Client: The target is an endonuclease/exonuclease/phosphatase domain-containing protein from Eubacteriales. How can a minibinder cover its greasy side chains while satisfying the backbone groups and charges among them?

Target: MRLLTYNIHSGRDVNEKLSLRKLAREIQQIKADIIALQEVDSYFWRSRFRHQARYLARFLKMNFVFGVNMRYFWVMRYGNAILSRYPILAYHNYPLLSFKEKRGLLLALIACPKQKIIFLNTHLGLSSRERAFQVKEILHLATALNLPFILAGDLNASFAAKELKPLLSCFQPAKPVVHNNCATFPANQPQFCLDYILLSKDWEVNTTFILPAEGSDHLPVIANVGLNIVSS

Starting binder: MEEREKLQAQKIEAEIASNAFVVAGDNEDGDAGNRGKYKLTPSEQREIRRIARILLDAHEEYFQELLAELEEEERR

Structure prediction before any mutation:
């Protein structure tokens, strides 16, 4: 199974140029089975009033859910999305304690061919204190169920950040080939590791990599994973 | 500052308590869509409600811990 997380910057590249169709082509070439998207616009003037999650889902021939975190006026909305080639049985967007921009944890129950899984997508806050509260909430929710799960998103901090330790100690991160190249931001000169795929112990991580891409100010993170079906 | 955070936490709990899991169906024009006409079985509906209850209960535990943590910070 191939997983993707991608902060799409409201369909804008590093130069603030509109890029939604380029993003769609770049994502299509990845051939992901389940996709977590952050910074997704719906009917927002800065992205020419597109419902970006629906546009990408139609282009990729995938199922989707859009979790609204912020609303402006009547129709302009912003949040996270999950796209899946497998049926999405249910979803919920959990609001997180937020200091500035409203943040959410988008949860989807996905019917994979052999087992139902929980897929989580989030975009954490910009301060370490905000992230610490959000991580505790996520851990409470993610560990309440005895199902295989995946947490993907823009965690806005490096592996060394103390507030991320509880996530990284409880769940296995899909790390790109070690060492020097986990950087996802900025896309044109990557310096910071902000984007993660974290998995419950049920999963085996086979490969992880980051692709150079031009559609956003972040780079996409891709993981090839297998589910260990030995536990009942 | 912490009073504002406590108020936000209370609003979050009330929002969660009033929401149920939204079932993703054939609503391509809304905020969710499965390709094709997917219908949940009665067994699947029961499983989703059970999962939603477990997550609501877990969130209630978290909210109590959050309030206690914010109160502890006020005493410092």

Consultant: Each trial offers a clue, set against the running best. Every structure and binding verdict here comes from computation, not measurement. Replaced residues are the binder's, and the partners they touch are the target's.

Client: Would you keep or drop p.Phe21Gln with p.Asp31Lys? Loop residue Phe21 rests on Ala90, Tyr91, His92 and Leu107; Asp31, also in the loop, meets His51, Phe66 and Arg77.

Consultant: Drop them; predicted binding suffers greatly. Gln21 finds no lasting partner, and Lys31 retains only backbone bonding to Phe66. Lost aromatic packing, a lost salt bridge or both could be responsible.

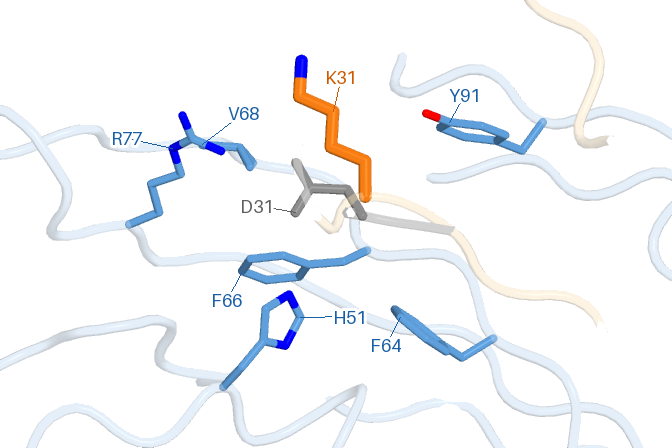
The p.Asp31Lys site with target His51, Phe66 and Arg77; close-ups show old side chains gray, new ones orange and target residues blue. Here and below, any dashes link polar atoms that lie close in one sampled model; only those that persist from model to model count as bonds in the text.

Client: Do p.Asp29Arg, p.Ala58Leu and p.Glu73Ile damage the interface? Asp29 bonds to target Arg54 and Arg58. In the second helix, Ala58 grazes His140 and Ala144, while Glu73 has no steady partner.

Consultant: Yes, predicted binding suffers badly, and the model cannot place the binder reliably. Charge repulsion at 29 or crowding at 58 is plausible, but neither is isolated.

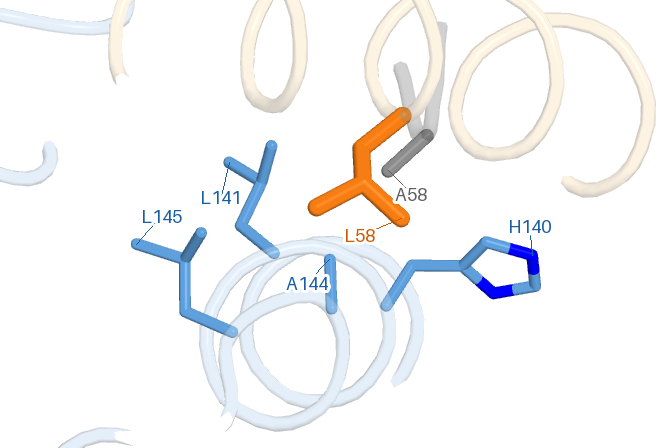
The p.Ala58Leu variant laid onto the earlier pose, with target His140, Leu141 and Ala144.

Client: Do p.Glu28Asp, p.Ile51Val and p.Leu66Phe make it stick better? Glu28 brushes target Arg54 and Arg58, Ile51 contacts Leu109, and Leu66 lies against Leu97 and Phe133.

Consultant: No, predicted binding worsens. Asp28 and Val51 only skim the target, and Phe66 keeps Leu97 but loses Phe133. Poorer hydrophobic fit may be the cost.

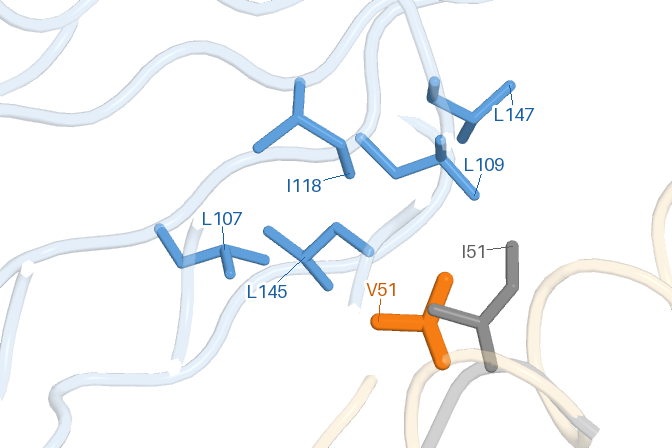
The p.Ile51Val site with target Leu107, Leu109 and Ile118.

Client: Keep or drop p.Val22Thr with p.His59Arg? Val22 pairs backbones with Tyr91 and leans on it; His59, in the second helix, hydrogen-bonds to Glu137.

Consultant: Keep them; predicted binding improves, making this the running best. Thr22 preserves valine's contacts. Arg59 lies against Tyr94 and Leu141, bonds to Pro95's backbone and salt-bridges Glu137. Its long, charged chain seems well suited, though the replacements are not tested separately.

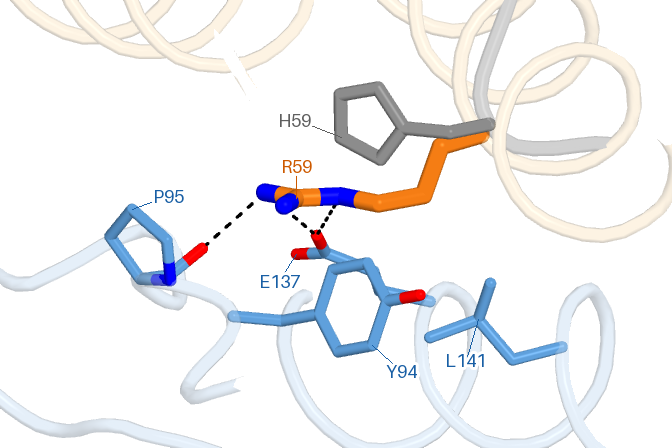
The p.His59Arg site with target Tyr94, Pro95, Glu137 and Leu141.

Client: Does p.Ile54Arg do damage? This helix residue sits against Ala144 and Leu145.

Consultant: No, predicted binding holds, and the running best stands. Arginine merely brushes those residues and Asn146, suggesting that isoleucine's packing is dispensable.

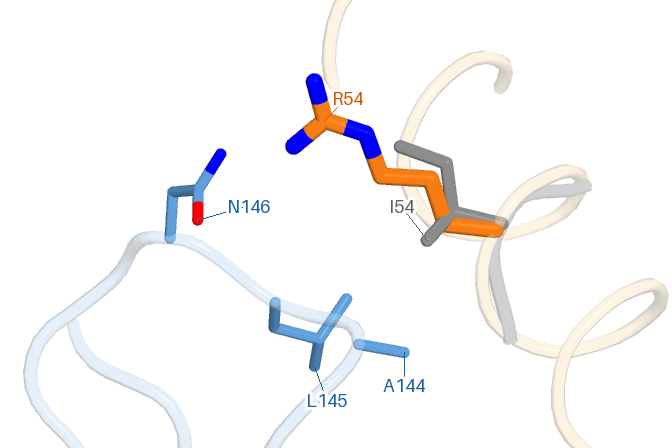
The p.Ile54Arg site with target Ala144, Leu145 and Asn146.

Client: Do p.Ala24Met and p.Asp31Ser help? Loop residue Ala24 touches Ile88 and Tyr91 and pairs backbones with Leu89; Asp31 still meets His51, Phe66 and Arg77.

Consultant: No, predicted binding stays roughly level, so neither is retained. Met24 extends to Val65. Ser31 keeps the Phe66 backbone bond and gains a bond to Tyr91, but loses His51 and Arg77. The effects may cancel, or both may be small.

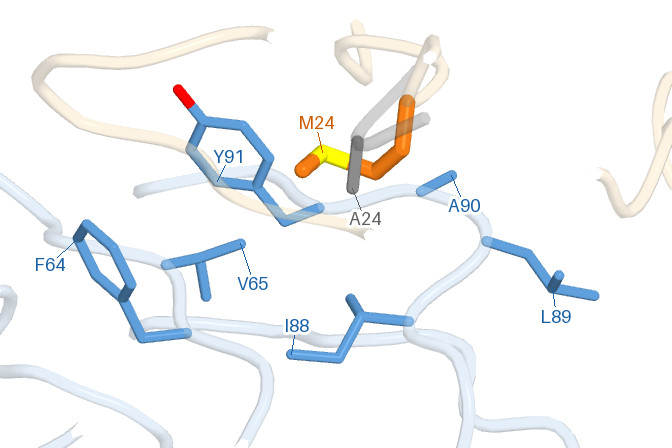
The p.Ala24Met site with target Val65, Ile88, Leu89 and Tyr91.

Client: Would you keep p.Ile12His, p.Ala24Val and p.Ile54Arg together? Ile12, in the first helix, touches Leu97; Ala24 meets Ile88, Leu89 and Tyr91; Ile54 meets Ala144 and Leu145.

Consultant: Yes; predicted binding improves, and all three join the running best. His12 has no stable contact, Val24 adds Ala90, and Arg54 bonds to Ala144's backbone. Binder Glu3 also engages Phe99, Arg129 and Phe133. Valine's branching suits backbone pairing, but the credit cannot be divided.

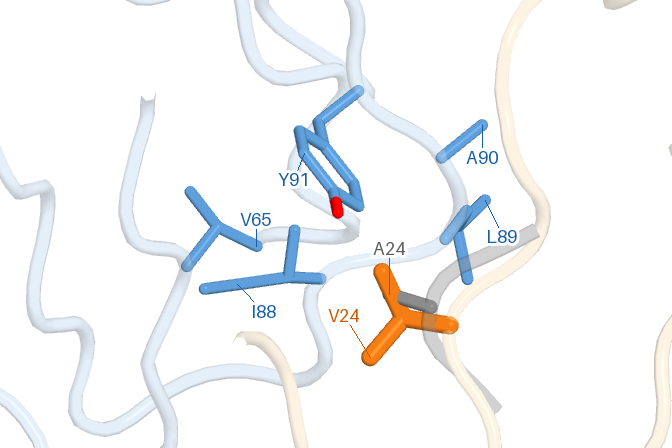
The p.Ala24Val site with target Ile88, Leu89, Ala90 and Tyr91.

Client: Does p.Phe21Asn harm the interface? The ring covers Ala90, Tyr91, His92 and Leu107.

Consultant: Yes, predicted binding suffers. Asn21 makes no lasting contact, and binder Thr22 loses its hold on Tyr91. As glutamine also hinted, a polar amide seems unable to anchor the loop here.

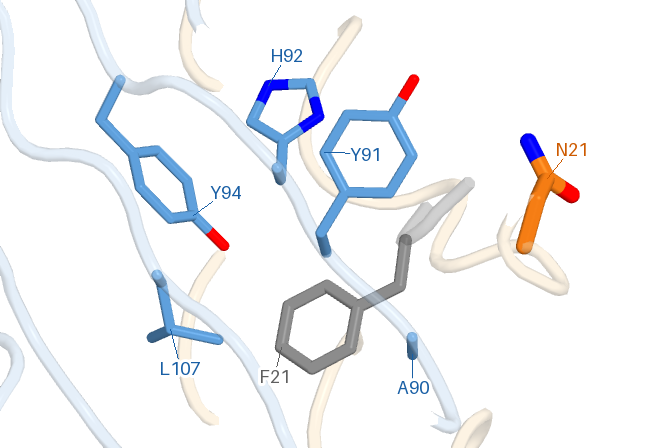
The p.Phe21Asn site with target Ala90, Tyr91, His92 and Leu107.

Client: Does p.Asp31Phe tighten binding? The aspartate hydrogen-bonds to His51, pairs backbones with Phe66 and salt-bridges Arg77.

Consultant: No, predicted binding is about unchanged, so Asp31 stays. Phe31 keeps the backbone bond and lies against Val68 and Arg77. Together with serine, this suggests the negative charge is optional.

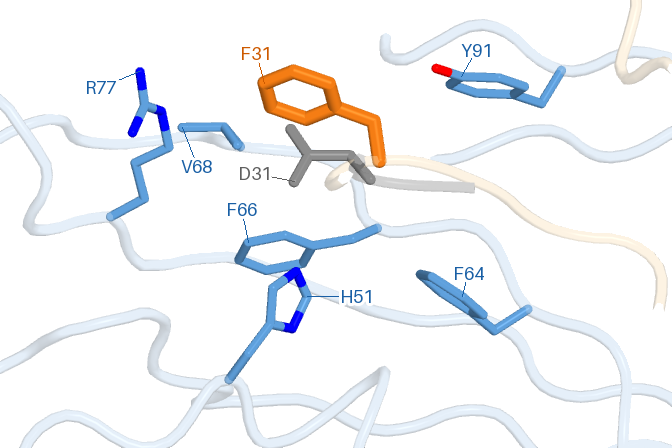
The p.Asp31Phe site with target His51, Phe66, Val68 and Arg77.

Client: Keep or drop p.Ala58Gly? Ala58 only grazes His140 and Ala144.

Consultant: Drop it; predicted binding falls. Gly58 still skims His140, while distant binder Glu3 loses its partners. Local contacts explain little; glycine may loosen the helix.

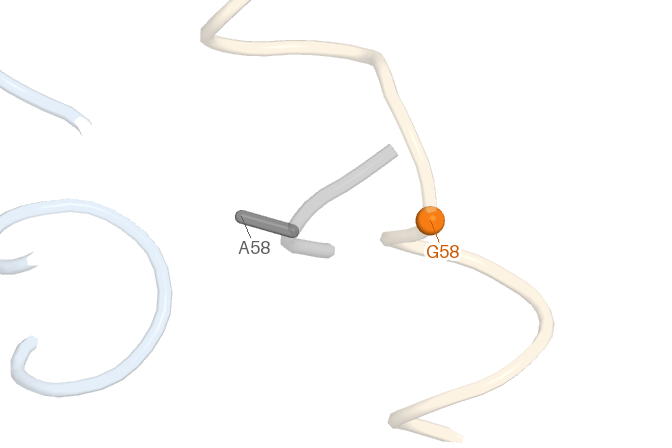
The p.Ala58Gly site, with the old binder laid onto the new pose.

Client: Is p.Asp29Asn with p.Ala58Gly damaging? Asp29 has a backbone hydrogen bond with target Arg54, and Ala58 lies lightly against His140 and Ala144.

Consultant: Yes, predicted binding weakens. Asn29 loses that bond, and Gly58 just brushes His140. Glycine alone already fares worse, so asparagine's share is unclear.

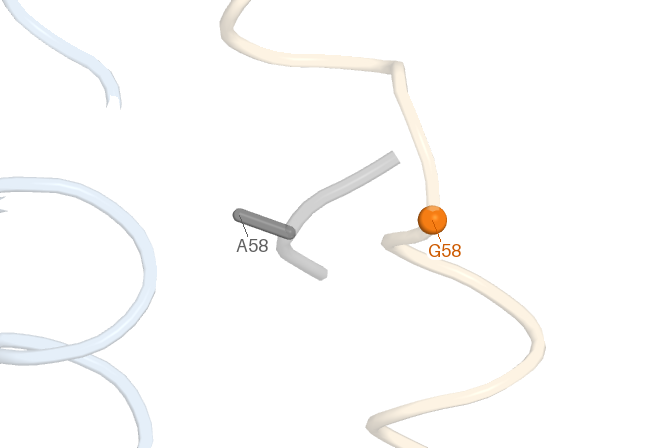
The p.Ala58Gly site in this variant, with the old binder laid onto the new pose.

Client: Do p.Val23Phe, p.Val24Ile and p.Arg54Thr improve the grip? Val23 skims Leu89 and Ala90, Val24 spans Ile88 to Tyr91, and binder Arg54 meets Ala144 and Asn146.

Consultant: No, predicted binding declines. Phe23 gains nothing, Ile24 loses Ala90, and Thr54 touches Ala144 without the hydrogen bond. Extra loop bulk may fit poorly, though any replacement could contribute.

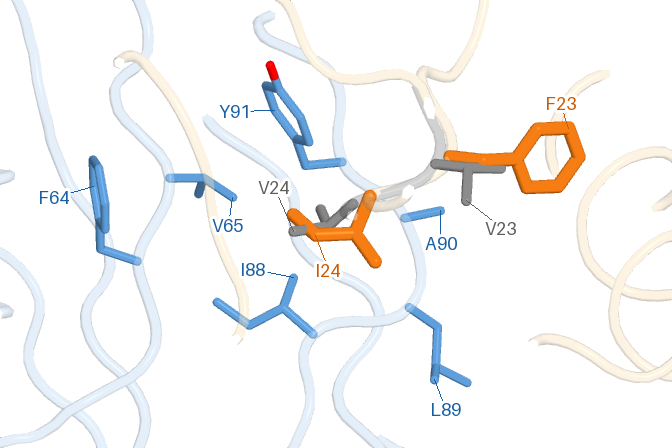
The p.Val24Ile and p.Val23Phe sites with target Ile88, Leu89, Ala90 and Tyr91.

Client: Would you keep p.Ala20Glu? This loop alanine hardly reaches His92.

Consultant: Keep it; predicted binding improves, giving a new running best. Glu20's backbone bonds to His92, and binder Asp29 salt-bridges target Arg58. The loop may settle better, but no contact of the new side chain explains the gain.

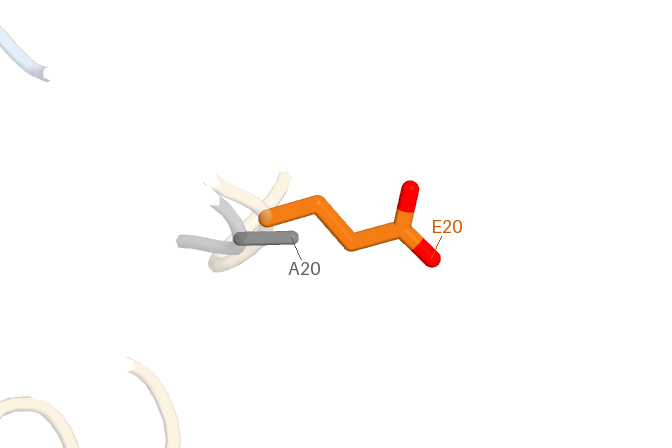
The binder's p.Ala20Glu site.

Client: Does p.Leu66Thr hurt? Leu66, in the second helix, rests on Phe133.

Consultant: No, it is predicted to benefit binding and enters the running best. Thr66 keeps Phe133 and hydrogen-bonds to Lys136. A methyl beside a hydroxyl probably suits these mixed neighbours.

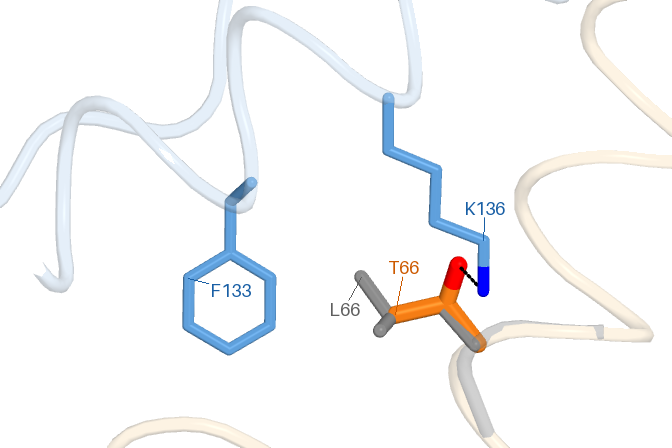
The p.Leu66Thr site with target Phe133 and Lys136.

Client: Does p.Glu61Arg make it stick better? This helix glutamate just brushes His140.

Consultant: No, predicted binding stays about level, so Glu61 remains. Arginine is equally peripheral, which may be why reversing the charge matters little.

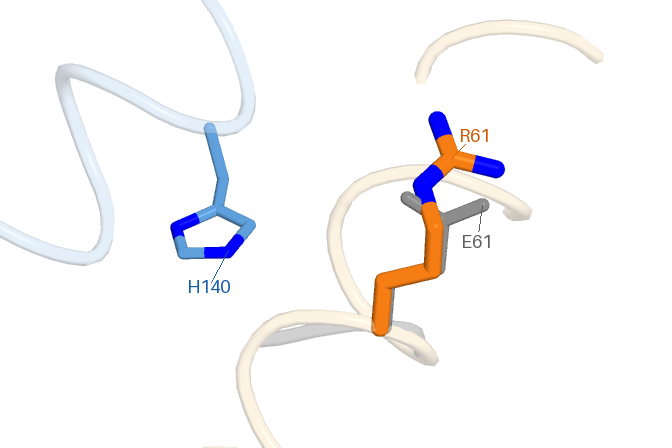
The p.Glu61Arg site with target His140.

Client: Which design is best overall, and what does this target want?

Consultant: The best carries p.Ile12His, p.Ala20Glu, p.Val22Thr, p.Ala24Val, p.Ile54Arg, p.His59Arg and p.Leu66Thr. Its modelled interface is confident, and its predicted binding far exceeds the start's.

Final binder: MEEREKLQAQKHEAEIASNEFTVVGDNEDGDAGNRGKYKLTPSEQREIRRIARRLLDAREEYFQETLAELEEEERR

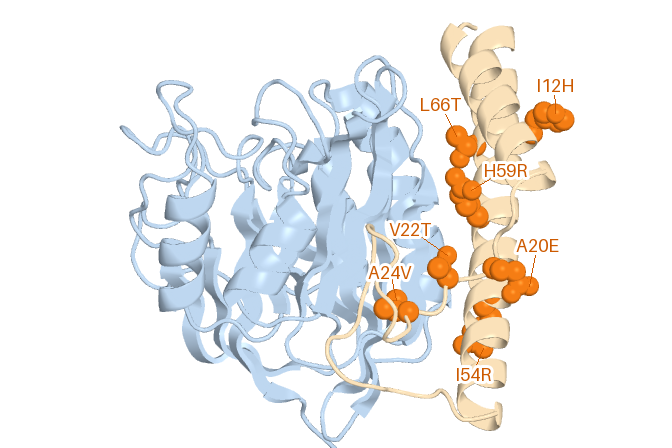
The final complex, with the target pale blue, the binder pale orange and side chains that differ from the start as orange spheres.

Consultant: The predictions favor a loop anchored by aromatic Phe21, with compact, branched residues at 22 and 24 pairing backbones with target Tyr91 and Leu89. Glutamate is favored at 20, while 31 accepts varied side chains that retain backbone bonding to target Phe66.

Along the second helix, they favor alanine at 58 and threonine at 66, beside target Phe133 and Lys136. Arginine at 59, reaching target Glu137, also looks suitable, though it is tested only in combination. Positions 54 and 61 appear tolerant.

They argue against polar amides at 21 and glycine at 58 and, less certainly, against a positive charge at 29, a smaller residue at 51 or extra bulk at 23 and 58.